Fitting a nanobody to a NUDIX hydrolase

How can one binder meet an acidic strand and a largely aromatic helical surface at once? That was the problem posed by this site on a NUDIX family hydrolase from Butyrivibrio crossotus. Carboxylates and backbone amides need polar partners when they give up water, whereas rings and aliphatic side chains favor close nonpolar contact. Nothing here was measured: all structures and outcomes were computational predictions.

The target sequence was: MQIEIEIDNYISFDTFKERKAARAIIKDGDRFLLVRGPEGDFKFPGGGQENGENLSKTLCREVMEETGYEIAGGTIRDFGTVKELRKKTGTVVMLSHYFTCCVTGKSEVHNGDYVPVWLTLKEAFAINSGIKDYEKFPWVLRENYVMEYLLHNRHV

The starting nanobody was: EVQLVESGGGLVQPGGSLTLSCAASGFIISISSKAWYRQAPGKKRELVAGINYLGTTDYMDSVKGRFTISRDNAKNSVYLQMNSLRAEDTAVYYCATPGPRITSSLSESKFDLWGQGTLVTVSS

In silico complex, binder last:
Amino acid sequence: MQIEIEIDNYISFDTFKERKAARAIIKDGDRFLLVRGPEGDFKFPGGGQENGENLSKTLCREVMEETGYEIAGGTIRDFGTVKELRKKTGTVVMLSHYFTCCVTGKSEVHNGDYVPVWLTLKEAFAINSGIKDYEKFPWVLRENYVMEYLLHNRHV
Amino acid sequence: EVQLVESGGGLVQPGGSLTLSCAASGFIISISSKAWYRQAPGKKRELVAGINYLGTTDYMDSVKGRFTISRDNAKNSVYLQMNSLRAEDTAVYYCATPGPRITSSLSESKFDLWGQGTLVTVSS
Repeated sequence: MQIEIEIDNYISFDTFKERKAARAIIKDGDRFLLVRGPEGDFKFPGGGQENGENLSKTLCREVMEETGYEIAGGTIRDFGTVKELRKKTGTVVMLSHYFTCCVTGKSEVHNGDYVPVWLTLKEAFAINSGIKDYEKFPWVLRENYVMEYLLHNRHV
Repeated sequence: EVQLVESGGGLVQPGGSLTLSCAASGFIISISSKAWYRQAPGKKRELVAGINYLGTTDYMDSVKGRFTISRDNAKNSVYLQMNSLRAEDTAVYYCATPGPRITSSLSESKFDLWGQGTLVTVSS
């Protein structure tokens, strides 16, 4: 899966810096490990790459920080990318790499503003689809794209 | 491997109505921008009507008030209701979308996936 999301009608090419993120698709039966954000939206666990990280390290760190789960070694597989472009000039272009992976166990971590939840993508997508202000909440568009793609393509 | 398939074209008398439909085979995200273009013999292809992922619509001047674009996100389909048809509306009508891209633009250059077209003939 390789997609590009263009928010607003214009993209400046004068200057931009590409930033990478790693995001996890973690399935157990018909339920997926997601995180509930401050708007009541659901996201795949993940976040931006830090200096000195490869994407696998980013993925493991973000899943642990946001959910308390450890990723099972050797289970990380490339799924696809989402490139996000915005109207505002000189901003960072976000390239989100999605990986399928499994988890082995959960530590007793109670930090962060996100609440980890196991739920179906149908439920998560339905709730997220009520959030339509994509200028204020552009990550909902990205996450909804990936959720709808997975609901259509049952090969994960 | 995604294809767009138009339907609903045909022969109609001036003043008549037609509804064009466009369906996708394979996956296109339900809120993707969609547009109808047309091409008459010897003319350049032109935007007739479009609807972007925000729900904003745009119409060419000569069809405004006569044609209505709509979509059904649950069926991943787009429609063109054409009323008060005129001889100058005779053309091959094409459905188009950005394919895997999401963009608010309705510019032809942003549209990567095109149907094969459906013929509309307005003749007495």

In the starting model, the binder's CDR1 and CDR2 loops covered the target's Y134 and its helical residues L141, Y145, E148, Y149 and H152, while CDR3 ran along the strand carrying E4 and E6. Each step altered the template, meaning the best design so far, and was compared with it. All replacements were in the binder.

The first step, P100N in CDR3, ranked higher. The proline backbone had hydrogen-bonded to target Y145, whereas asparagine only brushed target Q2, I3 and E4. Those contacts did not explain the gain, although removing proline's rigid ring may have let the loop settle along the strand. N100 entered the template.

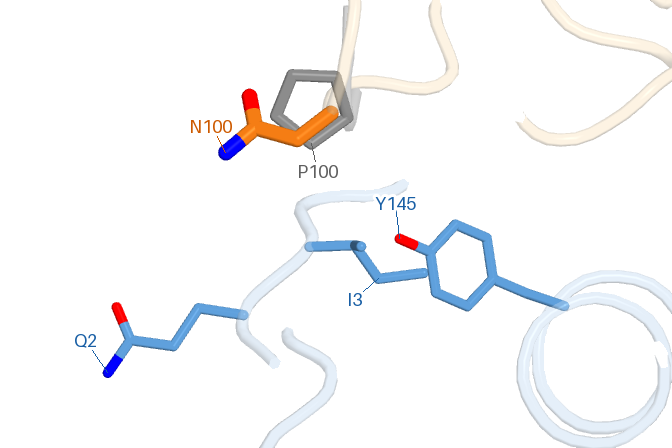
P100N is shown near target Q2, I3 and Y145, with the old side chain gray, the new one orange and target residues blue. Throughout, dashed lines are the polar contacts of just the one model drawn; some don't hold up in repeat predictions, and the text doesn't count them.

Next came F27P in CDR1 with S104T in CDR3, and the pair ranked far lower. F27 had rested against target Y145, E148, Y149 and H152, while S104 had no consistent partner. The variant could not be placed reliably on the target. Losing the ring seemed the likelier cause, but this step did not separate the replacements, and neither was kept.

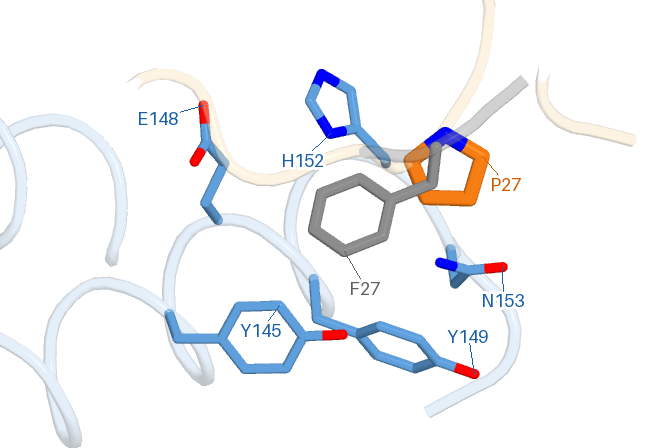
F27P is shown with target Y145, E148, Y149, H152 and N153.

I29K, in CDR1, underperformed badly in silico. Isoleucine had leaned on target Y145, and with lysine no dependable complex emerged. A long, charged side chain was probably hard to accommodate beside that ring, even with target E148 nearby.

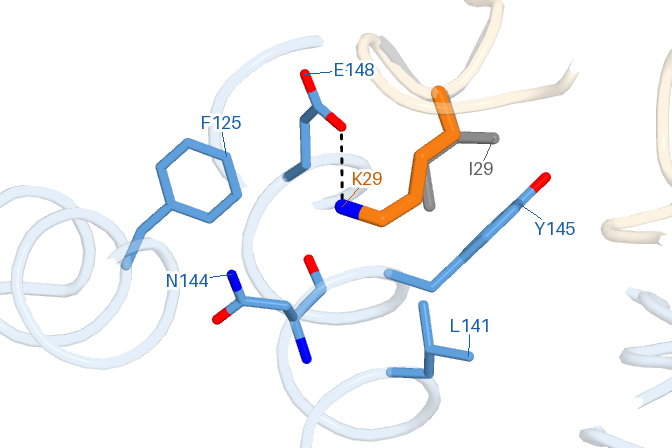
I29K appears among target F125, L141, N144, Y145 and E148.

With Y53N in CDR2, the design ranked lower. Tyrosine had covered target Y134 and L141, but the shorter, polar asparagine scarcely reached them, presumably leaving more nonpolar surface exposed.

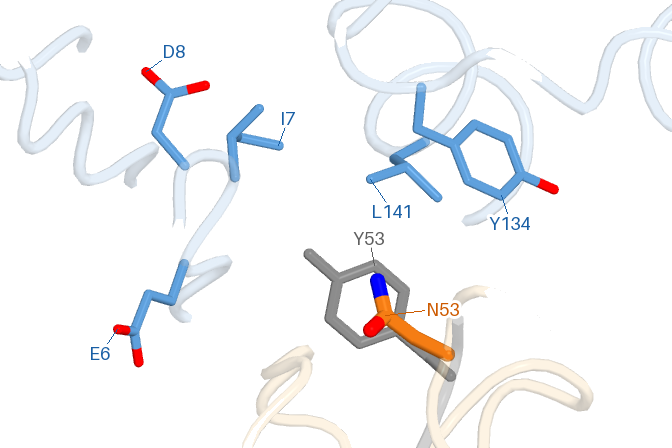
Y53N is drawn with target E6, I7, D8, Y134 and L141.

The CDR3 replacement I102K ranked far below the template. I102 had formed backbone hydrogen bonds with the backbone of target E4 and E6, as neighboring strands do, while its side chain lay against target I5. The lysine variant had no trustworthy placement. Lysine can make the same backbone bonds, so the likely trouble was a charge in a nonpolar setting.

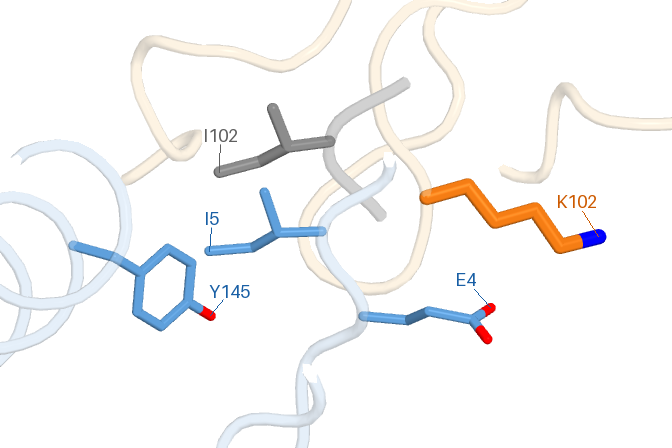
I102K is shown with the variant laid onto the earlier design's pose, beside target E4, I5 and Y145.

Reversing a CDR3 charge with K110E gave a design that ranked lower. Lysine had formed a salt bridge with target E6, and glutamate put a negative charge beside that same carboxylate. An attraction had apparently become a repulsion, and K110 stayed.

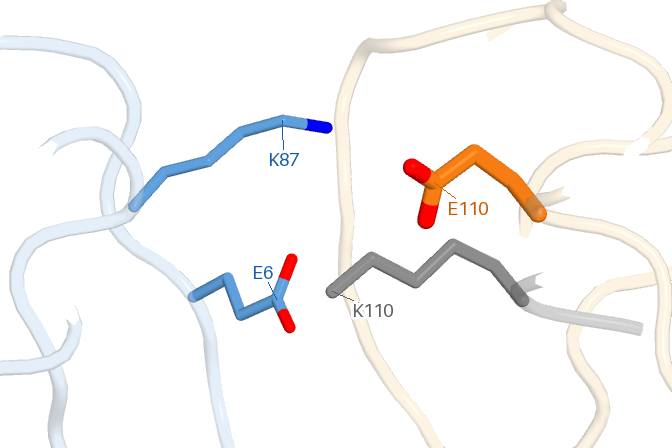
K110E appears with target E6 and K87.

I29V ranked about level with the template and was not adopted. Valine, one carbon smaller, met target Y145 as isoleucine had, suggesting that the extra carbon contributed little.

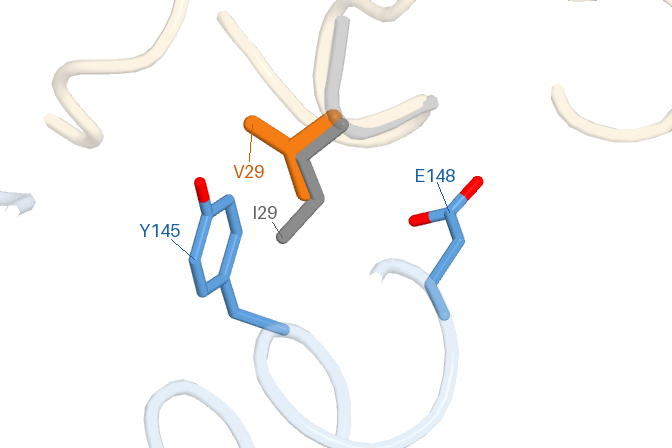
I29V is drawn beside target Y145 and E148.

Combining I29S with Y53F left the ranking essentially unchanged. Serine kept the contact with target Y145 and added a hydrogen bond to target E148, while phenylalanine covered target Y134 and L141 as tyrosine had. Binder S104 also gained a main-chain hydrogen bond with target E6. The replacements might each have been neutral or might have offset one another, and neither was carried forward.

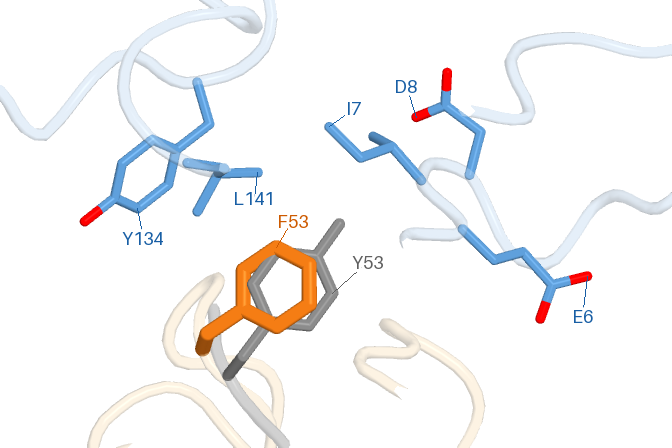
Y53F is shown with target E6, I7, D8, Y134 and L141.

T103D, in CDR3, underperformed the template in silico. Threonine had both hydrogen-bonded to target E6 and nestled against it. Aspartate gave up those contacts and sat near target D8, where like charges probably added to the cost.

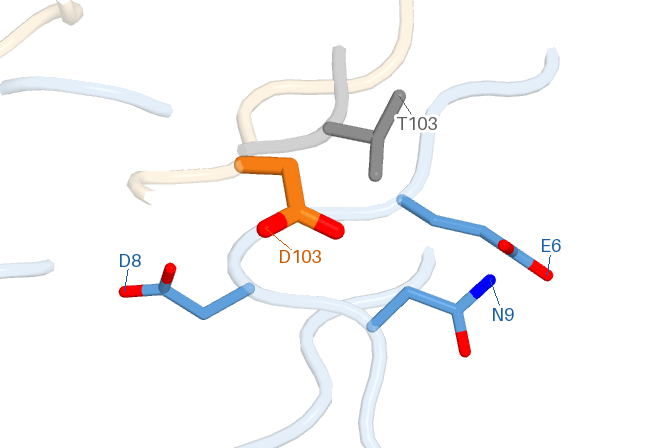
T103D appears alongside target E6, D8 and N9.

In the same loop, R101I outperformed the template in silico. Arginine had lain against target E4 without a salt bridge, whereas isoleucine reached both E4 and E6, and binder I102 gained contact with target I3. Glutamate has a nonpolar stem, and beta-branched residues favor an extended backbone, so either feature could explain why isoleucine suited this acidic strand. The template now carried N100 and I101.

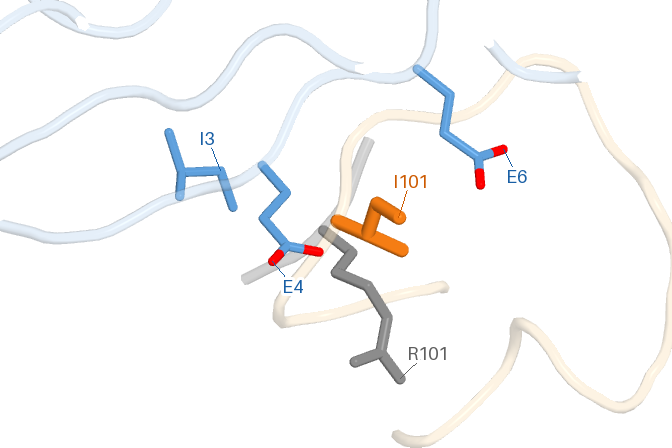
R101I is drawn with target I3, E4 and E6.

G99A and S105D, made together in CDR3, ranked about the same as this template. Alanine grazed target I3 as glycine had, while position 105 traded a faint contact with target K87 for a like charge near target E6. Binder N100 gained a backbone hydrogen bond with target E4, and binder I31 lost contact with target L141. Gains and losses may have cancelled, and the pair was set aside.

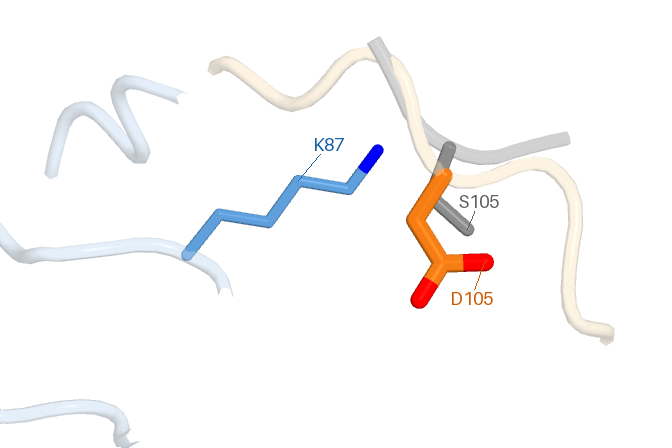
S105D is shown with target K87.

The design with T103Q ranked far lower. Glutamine can form hydrogen bonds, yet it hardly met target E6, where threonine had bonded and packed. Binder N100 gained contact with target Y145, but I101 lost target E6, and I31 lost target Y134 and L141. The longer side chain may have misplaced its polar group and shifted the wider interface.

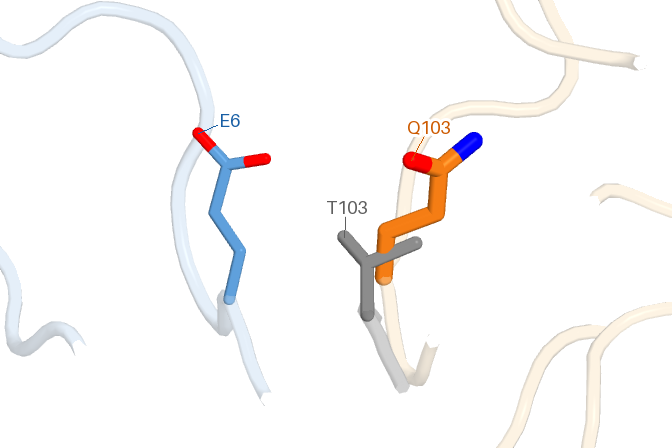
T103Q appears beside target E6.

Back in CDR1, F27S underperformed by a wide margin in silico. Where phenylalanine had spanned target Y145, E148, Y149 and H152, serine only skimmed Y149, H152 and N153. A new hydrogen bond from the backbone of binder G26 to target H152, and a new contact between binder I29 and target E148, did not compensate. This single replacement pointed to the large ring as an anchor on the helical surface.

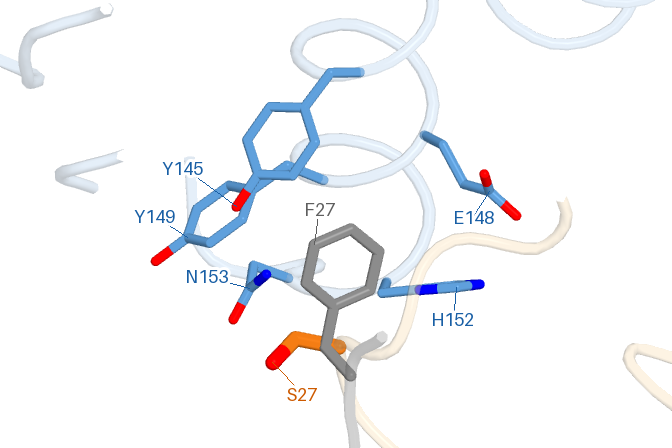
F27S is drawn among target Y145, E148, Y149, H152 and N153.

L54F, in CDR2, ranked lower. Leucine had rested on target Y134, and phenylalanine kept that contact while extending to target D8 and E135. Broader contact did not help, perhaps because the ring screened those carboxylates from water without offering a polar partner.

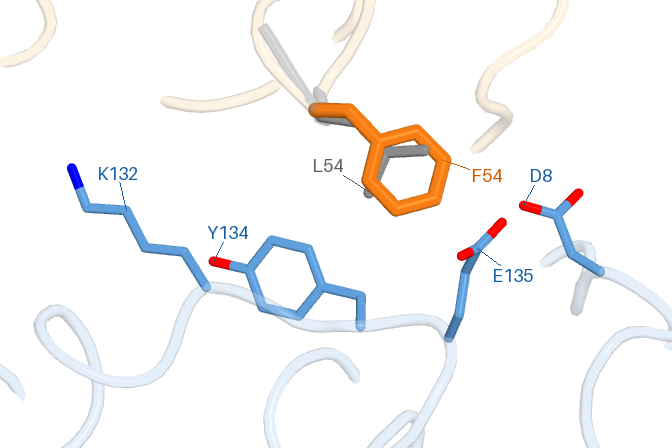
L54F is shown with target D8, K132, Y134 and E135.

The next step, I29R, ranked far beneath the template. Arginine still lay against target Y145, but binder F27 lost its contact with that residue, I31 lost target Y134, and I102 lost target L141. Taken with the lysine result, this suggested that a long, positive side chain here disturbed the surrounding fit.

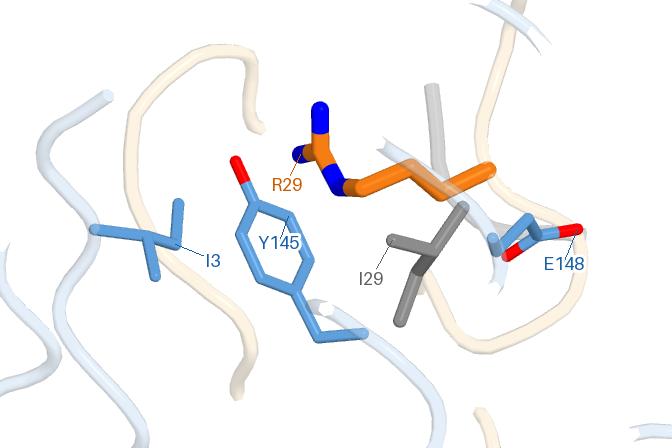
I29R appears with target I3, Y145 and E148.

T103I underperformed heavily in silico. Isoleucine preserved threonine's branching and its packing against target E6, but not the hydrogen bond. Although binder N100 gained contact with target Y145, I31 lost target L141, I102 lost target I3, and S104 lost a hydrogen bond it had by then formed with target K87. Every replacement tried at 103 had removed the bond to E6, implicating threonine's hydroxyl.

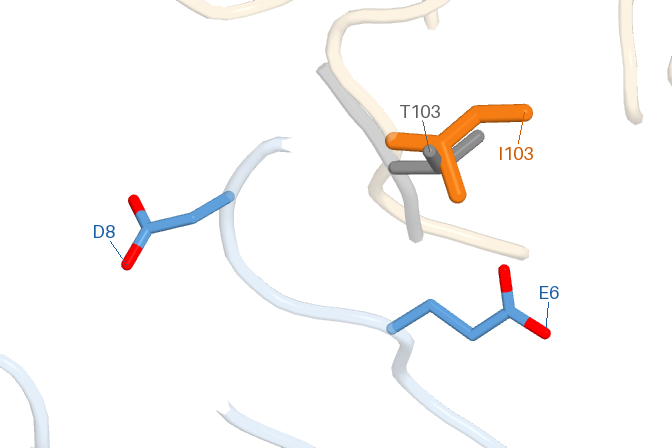
T103I is drawn beside target E6 and D8.

Y53F, this time alone, ranked far lower. In this template, tyrosine hydrogen-bonded to the backbone of target E6. Phenylalanine could not, though it still covered target Y134 and L141 and also reached I7. Binder I101 and T103 stopped packing against target E6, and S104 exchanged its bond to target K87 for bonds to the backbone of E6 and D8. The hydroxyl may have helped hold CDR3 in position. Its value seemed to depend on context, since Y53F had been tolerated alongside I29S before I101 was present.

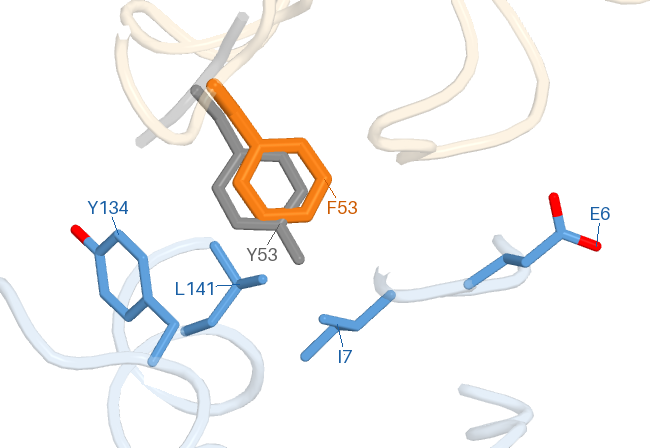
Y53F appears among target E6, I7, Y134 and L141.

Pairing I29A with G99R gave a design that outperformed the template in silico. Alanine retained the contact with target Y145, and arginine, like glycine, only brushed target I3. Binder N100 gained a backbone hydrogen bond with target E4, while I31 lost target Y134 and I102 lost target L141. These contacts did not clearly explain the gain, and neither replacement could be credited alone. Both were kept.

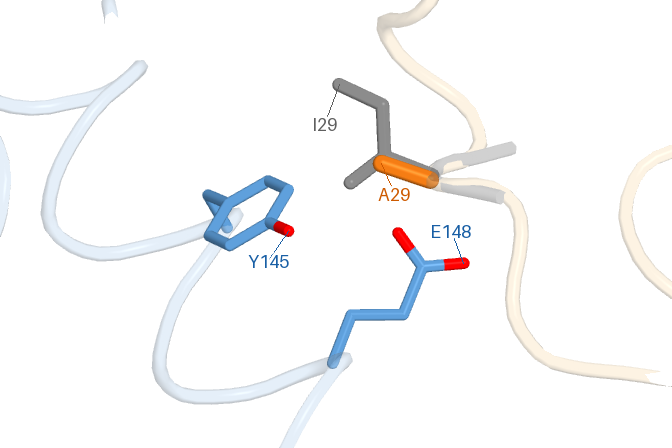
I29A is shown beside target Y145 and E148.

That design was the best overall. It carried I29A, G99R, P100N and R101I, ranked far higher than the starting nanobody, and had a confidently predicted interface.

Its sequence was: EVQLVESGGGLVQPGGSLTLSCAASGFIASISSKAWYRQAPGKKRELVAGINYLGTTDYMDSVKGRFTISRDNAKNSVYLQMNSLRAEDTAVYYCATPRNIITSSLSESKFDLWGQGTLVTVSS

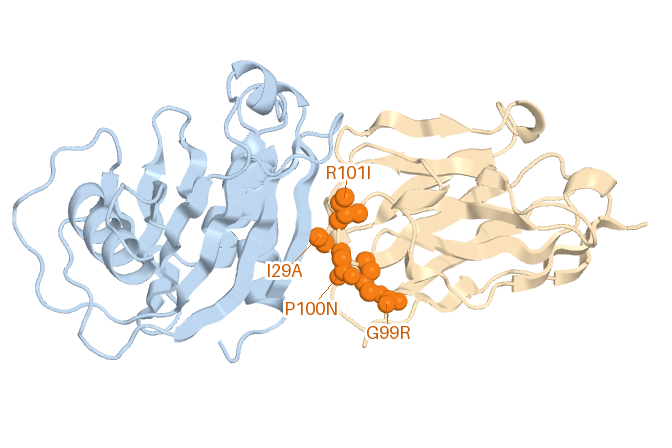
The whole final complex is shown with the target pale blue, the binder pale orange and the side chains that differ from the start as orange spheres.

What, then, did this target want from a binder? On the helical surface, the predictions favored a large ring at binder position 27 and a compact, uncharged residue at 29 against target Y145. Tyrosine was preferred at 53, over target Y134 and L141, with leucine beside it at 54. Binder S30 hydrogen-bonded to target E148 and I31 met target L141, though neither position was varied.

Along the strand, the predictions favored a CDR3 that paired its backbone with target E4 and E6, with asparagine at 100 and nonpolar, branched isoleucines at 101 and 102. Target E6 was best served by threonine's hydroxyl at binder 103 and a positive charge at 110, while arginine at 99 was supported only in company with alanine at 29. The predictions argued against removing the ring at 27 or 53, enlarging 54 to phenylalanine, placing long positive side chains at 29 or 102, and bringing negative charge to this acidic strand through 103 or 110.